The target was a DUF1484 domain-containing protein from Ralstonia.

Target sequence: MREQTQSPQMLAFARQHQLIAQLAAQAGRIGKRAKPPVAATVRQLDTVSEQIHAMTEDTCARLLNVSTGLIGILQLLEVWSDRAWECRCLHCLLAPLKLELDGALNDVQGML

Starting minibinder sequence: QPLSSREKRKRFIFVLTYPGFQNMLRRAAKTPDGRELLRQIAAWLQRFIEETDDEEERRGLKSSKRFLEDLLRSQ

The predicted pose of the binder on its target:
Amino acid sequence: MREQTQSPQMLAFARQHQLIAQLAAQAGRIGKRAKPPVAATVRQLDTVSEQIHAMTEDTCARLLNVSTGLIGILQLLEVWSDRAWECRCLHCLLAPLKLELDGALNDVQGML
Amino acid sequence: QPLSSREKRKRFIFVLTYPGFQNMLRRAAKTPDGRELLRQIAAWLQRFIEETDDEEERRGLKSSKRFLEDLLRSQ
């Protein structure tokens, strides 16, 4: 079950953000004497870091939707454990879930 | 072992509030087989509504049934 406390991913992102902020502060001190490309590079890193975080959050939300969808299917199966199910009915539920899972997996693979 | 009717009613109330499950049902409703499944679930919810003597539980079951009916109407 997903923890409600800090996850390793959250801690890693917080550390990355801290390091980028340290670089930005250092570039600011050097920036009064430093060339504009350094400051632009630091801003680009900050932007990329935020983009990666947003993509990760979206992918996690997709995976959560798959998990809660599976929980729902399992609950229906338990409620109706004494009845016959037509395979078409299960397919109607599983097919869109599989597509969502595949999409989330493709997103993760694209980030690696 | 089989679930009691009370346990089944509690599970329907909770499971139909999960956003991921609701999204899955919305997508299933776009097919004739999925719509038939939703009609079967709604019929079972109606039976549960008639069985329960707990007004709060009945309210939750009615809300769940209304959700399914709205999905079927939107298709």

Nothing was measured in the lab, and all structures and effects on binding are a model's predictions.

## Step 1: N23V and I41V

In the starting binder, the first baseline, Asn23 on helix 2 grazed target Asn65, and Ile41 on helix 3 rested against target Trp80. The predicted outcome of N23V with I41V was no real change in binding, and neither was kept. Both valines retained those contacts, although binder Phe21 lost target Leu76. A slightly smaller hydrophobic residue apparently sufficed at position 41.

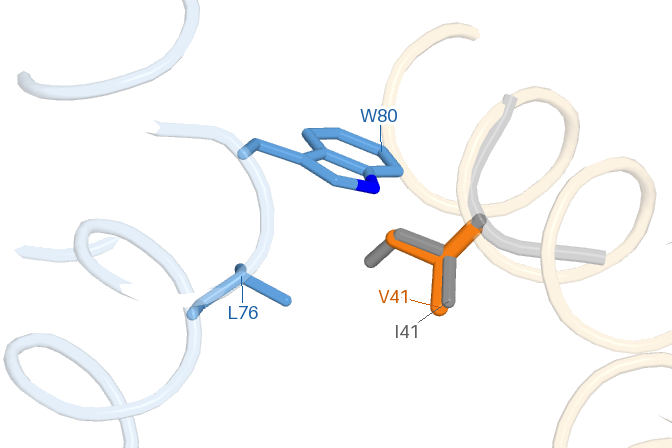
I41V beside target Leu76 and Trp80, with the old side chain gray, the new one orange and target residues blue. Here and below, any dashes link polar atoms that lie close in one sampled model; a bond that most other predictions lack is treated as absent in the text.

## Step 2: R11T and M24W

Binder Arg11 on helix 1 hydrogen-bonded to target Gln75 and formed a salt bridge with Glu78, while Met24 on helix 2 lay against target Ile73, Leu93 and Leu97. Binding-wise, the variant was predicted to be impaired, and it was dropped. It could not be placed reliably on the target. Tryptophan may have been too bulky for that hydrophobic patch, or threonine too short to reach the polar partners.

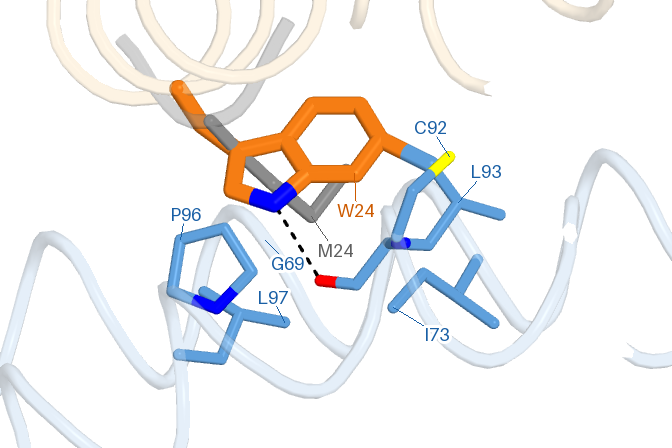
M24W with target Gly69, Ile73, Leu93 and Leu97.

## Step 3: R11H and F21E

This step replaced binder Arg11, the partner of target Gln75 and Glu78, and Phe21 on helix 2, which covered target Gly69, Gly72 and Leu76. The computed verdict was a weaker binder, so the baseline stood. No dependable pose emerged, but burying a carboxylate against such a nonpolar surface would probably be costly.

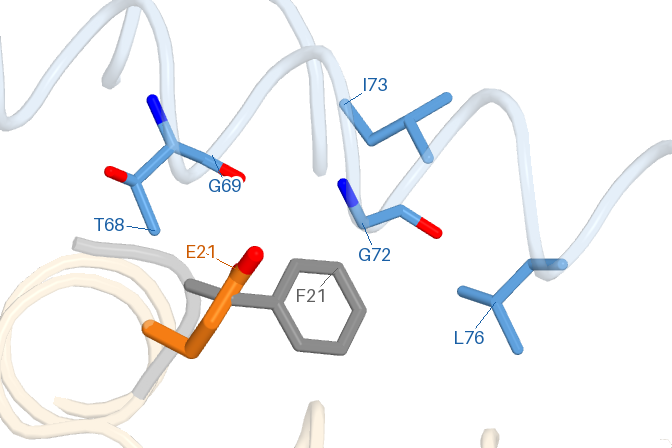
F21E with target Gly69, Gly72, Ile73 and Leu76.

## Step 4: L25R and R47N

Binder Leu25 on helix 2 brushed target Leu93, and Arg47 on helix 3 sat near the likewise positive target Arg83. Compared with the baseline, the variant showed a loss of predicted affinity and was discarded. Its placement was uncertain. Asparagine should have eased the repulsion, so the new charge at position 25 was the likelier cause.

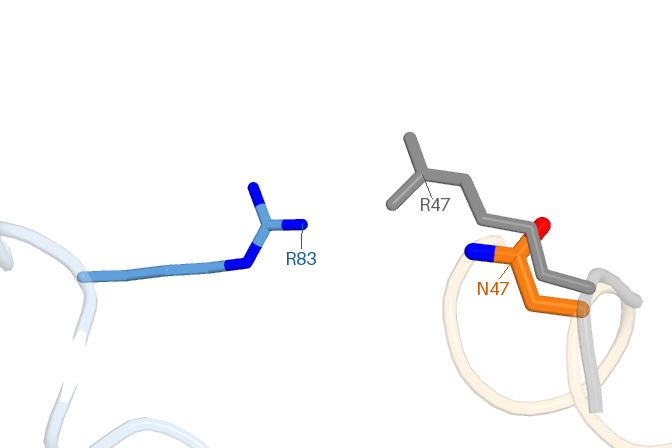
R47N near target Arg83, with the variant superimposed on the earlier design's pose.

## Step 5: R11Q and R47E

Binder Arg11 paired with target Gln75 and Glu78, and binder Arg47 faced target Arg83. With R11Q and R47E made, recognition of the target was expected to improve, and this variant became the baseline. Gln11 gave up the salt bridge but kept the hydrogen bond to Gln75, while Glu47 formed a salt bridge with Arg83. Binder Leu37 and Trp44 also gained contact with target Trp85. Turning repulsion into attraction plausibly helped, though neither replacement was tested alone.

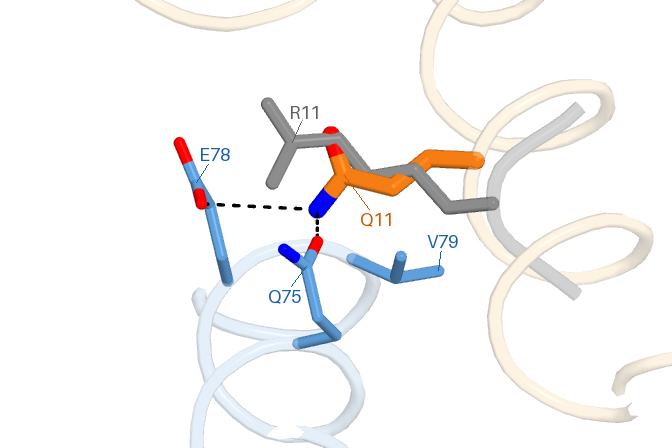
R11Q with target Gln75, Glu78 and Val79.

## Step 6: Y18M and G34Y

Tyr18, in a binder loop, lay against target Thr68 and Ile71, and Gly34 on helix 3 just reached target Cys92. The modelled outcome was a large loss of binding, and the pair was dropped. No trustworthy pose was available to explain it. Tyrosine may not have fitted where glycine had been, or the loop may have needed its aromatic ring.

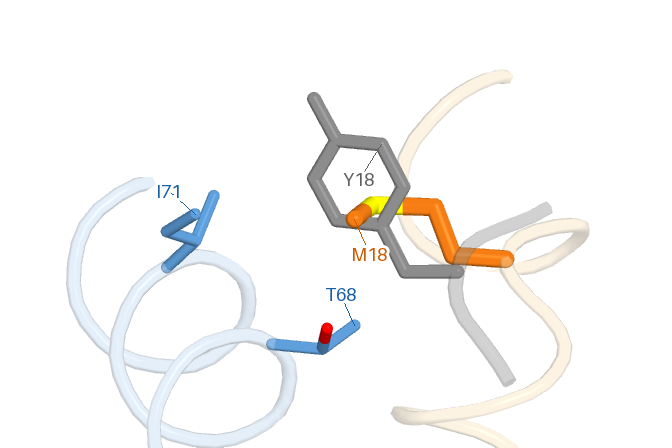
Y18M with target Thr68 and Ile71.

## Step 7: F21Y and D33Q

Binder Phe21 covered target Gly72 and Leu76, and Asp33 on helix 3 formed a salt bridge with target Arg88. In predicted binding, the variant was severely impaired, and the baseline stayed. The binder docked differently, with Tyr21 hydrogen-bonding to the backbone of target Leu93 and touching Pro96 and Leu97, while Gln33 only grazed target Leu99. The added hydroxyl, the lost charge pair or both may have disfavored the earlier arrangement.

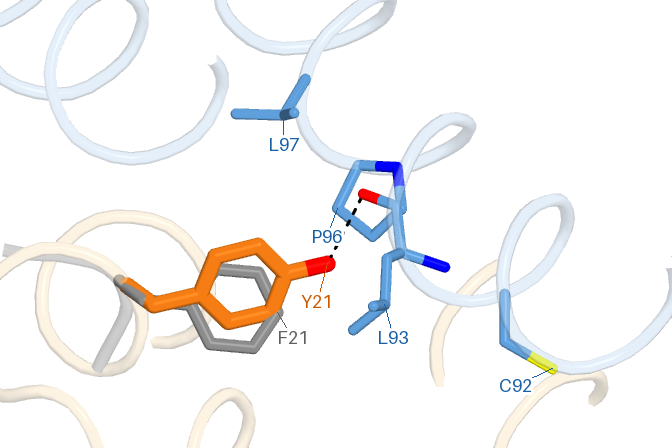
F21Y with target Cys92, Leu93, Pro96 and Leu97, the old binder overlaid on the new pose.

## Step 8: F21M and L37Y

Binder Phe21 sat on target Gly72 and Leu76, and Leu37 on helix 3 nestled among target Trp85, Cys89, Cys92 and Leu93. The predicted verdict was an impaired binder, which was not kept. Met21 held the same partners, but Tyr37 lost Cys92, and binder Ile41 and Leu45 lost target Leu76 and Trp80, respectively. The larger tyrosine may have nudged helix 3 away.

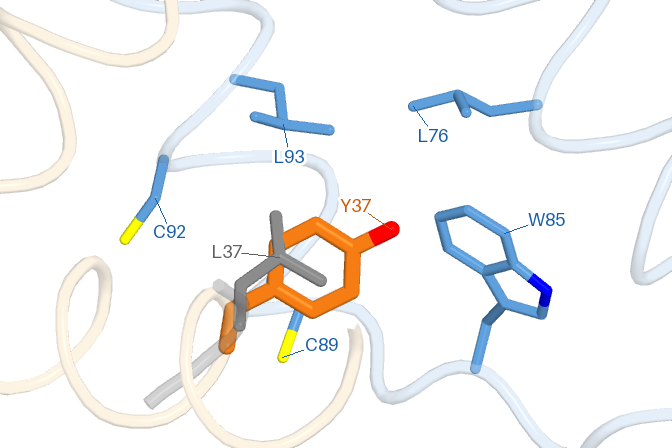
L37Y with target Trp85, Cys89, Cys92 and Leu93.

## Step 9: F12A and F14R

On binder helix 1, Phe12 touched target Leu76 and Trp80, whereas Phe14 had no consistent target contact. Relative to the baseline, the binder carrying F12A and F14R showed a large gain in predicted affinity and became the new baseline.

Ala12 still touched Trp80, and Arg14 found no steady partner. Binder Val15 gained target Leu76, Phe21 gained target Ile73, and Gln11 hydrogen-bonded to the backbone of target Gln75. Some contacts disappeared, including binder Arg27's salt bridge with target Glu100. Removing the ring at position 12 may have let the helices settle better, but a contribution from Arg14 could not be excluded.

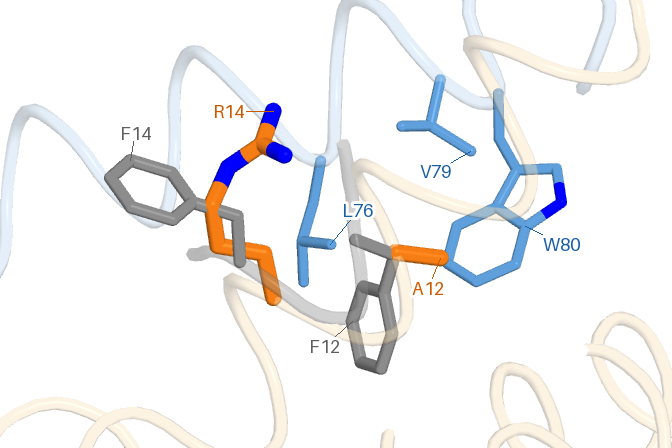
F12A and F14R with target Leu76, Val79 and Trp80.

## Step 10: L37G and W44E

On binder helix 3, Leu37 contacted target Trp85, Cys89 and Leu93, and Trp44 lay against target Trp80, Arg83 and Trp85. The computed outcome was a large loss of binding, so neither replacement was retained. Gly37 scarcely reached Cys89, and Glu44 formed a salt bridge with Arg83 but lost Trp85. The charge pair apparently could not make up for removing two hydrophobic side chains.

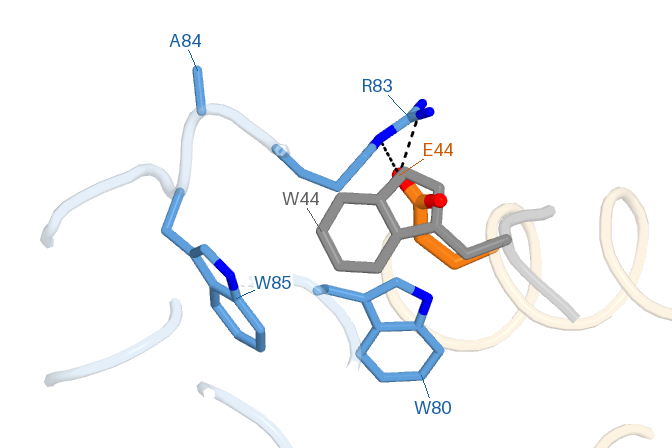
W44E with target Trp80, Arg83, Ala84 and Trp85.

## Step 11: D33E and W44E

Binder Asp33 paired with target Arg88, and Trp44 leaned on the target loop holding Trp80, Arg83 and Trp85. Binding-wise, the variant was modelled as impaired and was set aside. Glu33 touched Arg88 without a salt bridge, and Glu44 again traded Trp85 for a charge pair with Arg83. The milder loss than in step 10 suggested that removing Leu37 had mattered there.

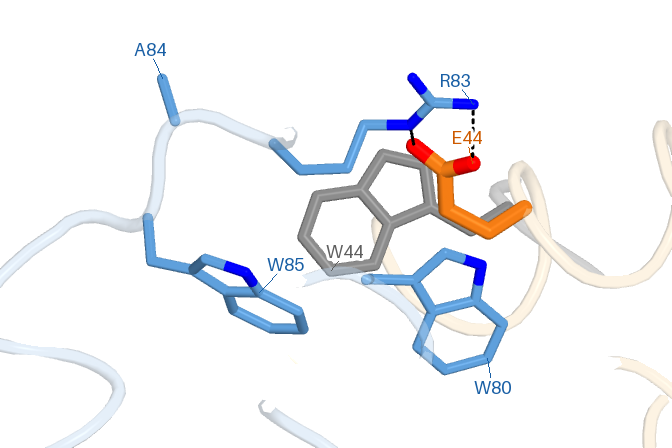
W44E beside target Trp80, Arg83, Ala84 and Trp85.

## Step 12: A12D and L16M

On binder helix 1, Ala12 touched target Trp80 and Leu16 skimmed target Leu76. The model's verdict was a far weaker binder, leaving the baseline in place. Asp12 only brushed target Val79, Met16 had no stable contact, and binder Gln11 lost its hydrogen bonds to target Gln75 and Glu78. A charge beside this hydrophobic surface probably displaced helix 1.

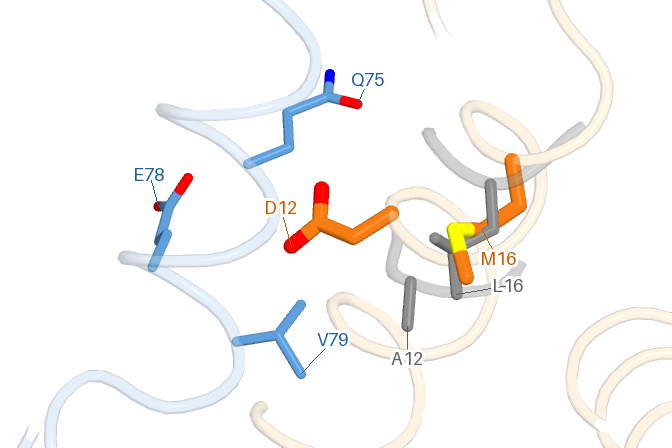
A12D and L16M with target Gln75, Glu78 and Val79, the old binder overlaid on the new pose.

## Step 13: W44E and E47R

Binder Trp44 contacted target Trp80, Arg83 and Trp85, and binder Glu47 formed a salt bridge with that same arginine. Against the baseline, the variant showed lower predicted affinity and was dropped. Glu44 took over the salt bridge but lost Trp85, and Arg47 had no lasting partner. Moving the acid to position 44 seemingly sacrificed aromatic packing for an interaction the binder already had.

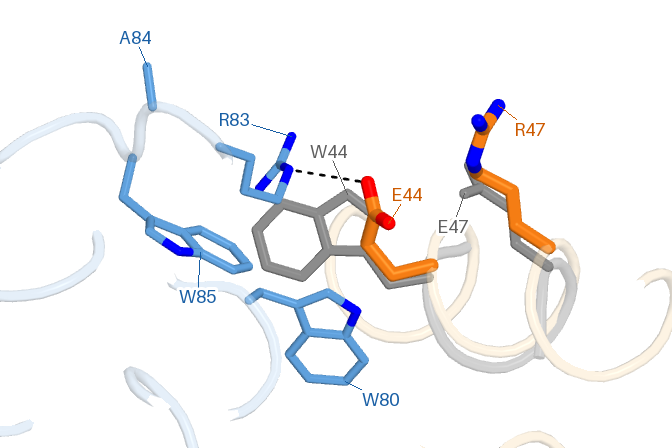
W44E and E47R with target Trp80, Arg83, Ala84 and Trp85.

## Step 14: A12L and T31V

Binder Ala12 touched target Trp80, and Thr31, in a binder loop, grazed target Cys92. With both replaced, recognition was expected to continue essentially unaltered, and the baseline was kept. Leu12 reached target Val79 as well as Trp80, while Val31 remained marginal. Position 12 thus appeared to have room for a medium-sized aliphatic residue.

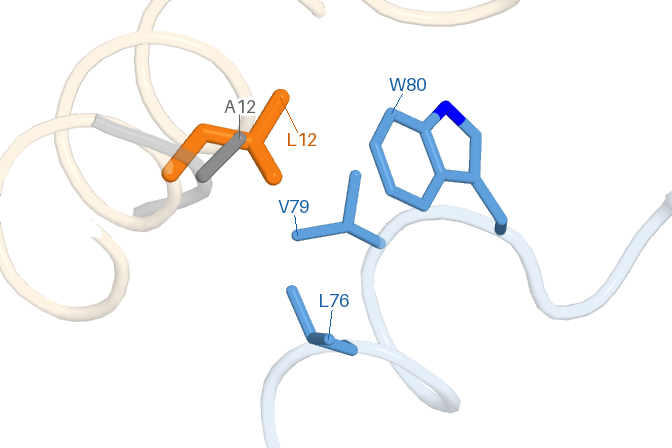
A12L with target Leu76, Val79 and Trp80.

## Step 15: L16R and I41F

Binder Leu16 lightly touched target Leu76, and Ile41 rested on target Trp80. The predicted outcome was a loss of binding, and the pair was discarded. Arg16 made no steady contact. Phe41 reached target Leu76, Trp80 and Trp85, but binder Ala12 lost Trp80 and Met24 lost target Gly69. The ring may have gained its contacts at the expense of others, though the new charge could also have hurt.

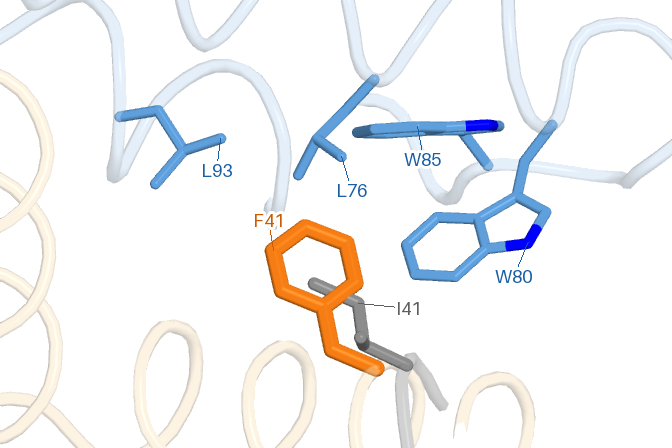
I41F with target Leu76, Trp80, Trp85 and Leu93.

## Step 16: L16Y and F21G

Binder Leu16 skimmed target Leu76, while Phe21 covered target Gly72, Ile73 and Leu76. In computed binding, the variant was impaired, and it was not carried forward. Tyr16 only grazed target Leu76 and Trp80, Gly21 had no steady partner, and binder Val15 and Tyr18 each lost packing. Removing the phenyl ring probably left a gap that Tyr16 did not fill.

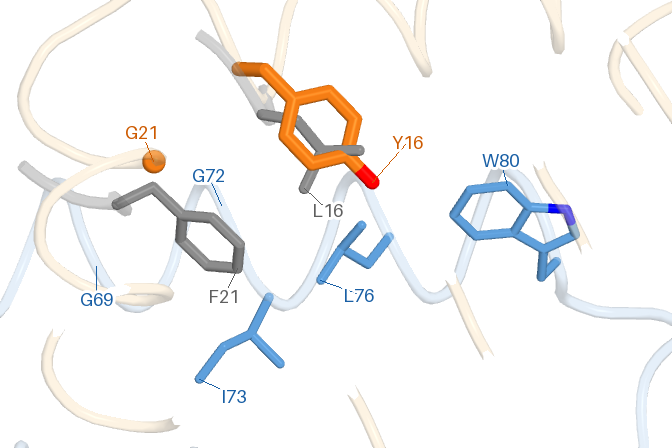
F21G and L16Y with target Gly72, Ile73, Leu76 and Trp80.

## Step 17: Q11K and M24F

Binder Gln11 hydrogen-bonded to target Glu78 and the Gln75 backbone, and Met24 lay against target Gly69, Ile73, Leu93 and Leu97. The predicted verdict was a roughly equivalent binder, so the baseline remained. Lys11 exchanged the hydrogen bonds for a salt bridge with Glu78, and Phe24 kept methionine's partners. Both seemed to preserve the chemistry their sites needed.

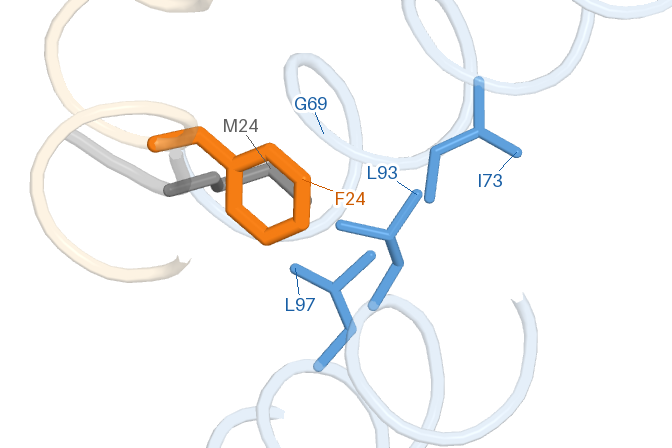
M24F with target Gly69, Ile73, Leu93 and Leu97.

## Step 18: F21H and F48I

Binder Phe21 sat on target Gly72, Ile73 and Leu76, and Phe48 on helix 3 contacted target Val79 and Trp80. Compared with the baseline, the variant showed a large loss of predicted affinity and was dropped. It had no reliable pose. Histidine may have been too polar for its patch, and isoleucine may have covered less than the ring it replaced.

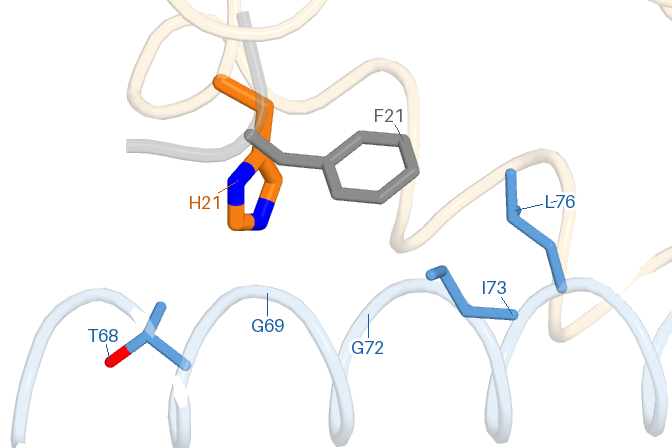
F21H with target Gly69, Gly72, Ile73 and Leu76, the variant superimposed on the earlier design's pose.

## The best design and what the target wanted

The step 9 variant ranked best overall. It carried R11Q, F12A, F14R and R47E, had a confidently modelled interface, and was predicted to bind far better than the start.

Final sequence: QPLSSREKRKQAIRVLTYPGFQNMLRRAAKTPDGRELLRQIAAWLQEFIEETDDEEERRGLKSSKRFLEDLLRSQ

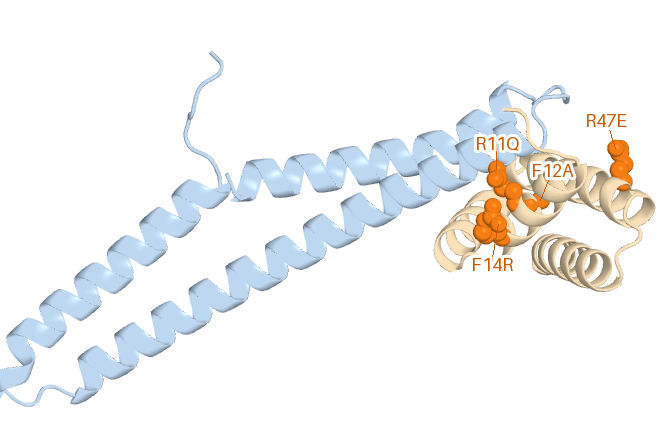
The final complex, with the target pale blue, the binder pale orange and side chains that differ from the start as orange spheres.

The predictions favored a closely fitted hydrophobic core. Binder Val15 and Phe21 covered the target helix around Gly72 and Leu76, and every variant lacking Phe21 fared worse, although each also carried a second replacement. Methionine or phenylalanine suited position 24, against target Ile73, Leu93 and Leu97. Along helix 3, the favored residues were Leu37, isoleucine or valine at 41, Trp44 and Phe48, which together covered target Trp80, Trp85 and their neighbors.

Around that core, the predictions favored Glu47 opposite target Arg83, Asp33 opposite target Arg88, glutamine or lysine at 11 near target Glu78, and alanine or leucine at 12. Within the limits of paired replacements, they argued against acids at 12, 21 or 44, glycine at 21 or 37, tryptophan at 24, and aromatic rings at 12, 34, 37 or 41.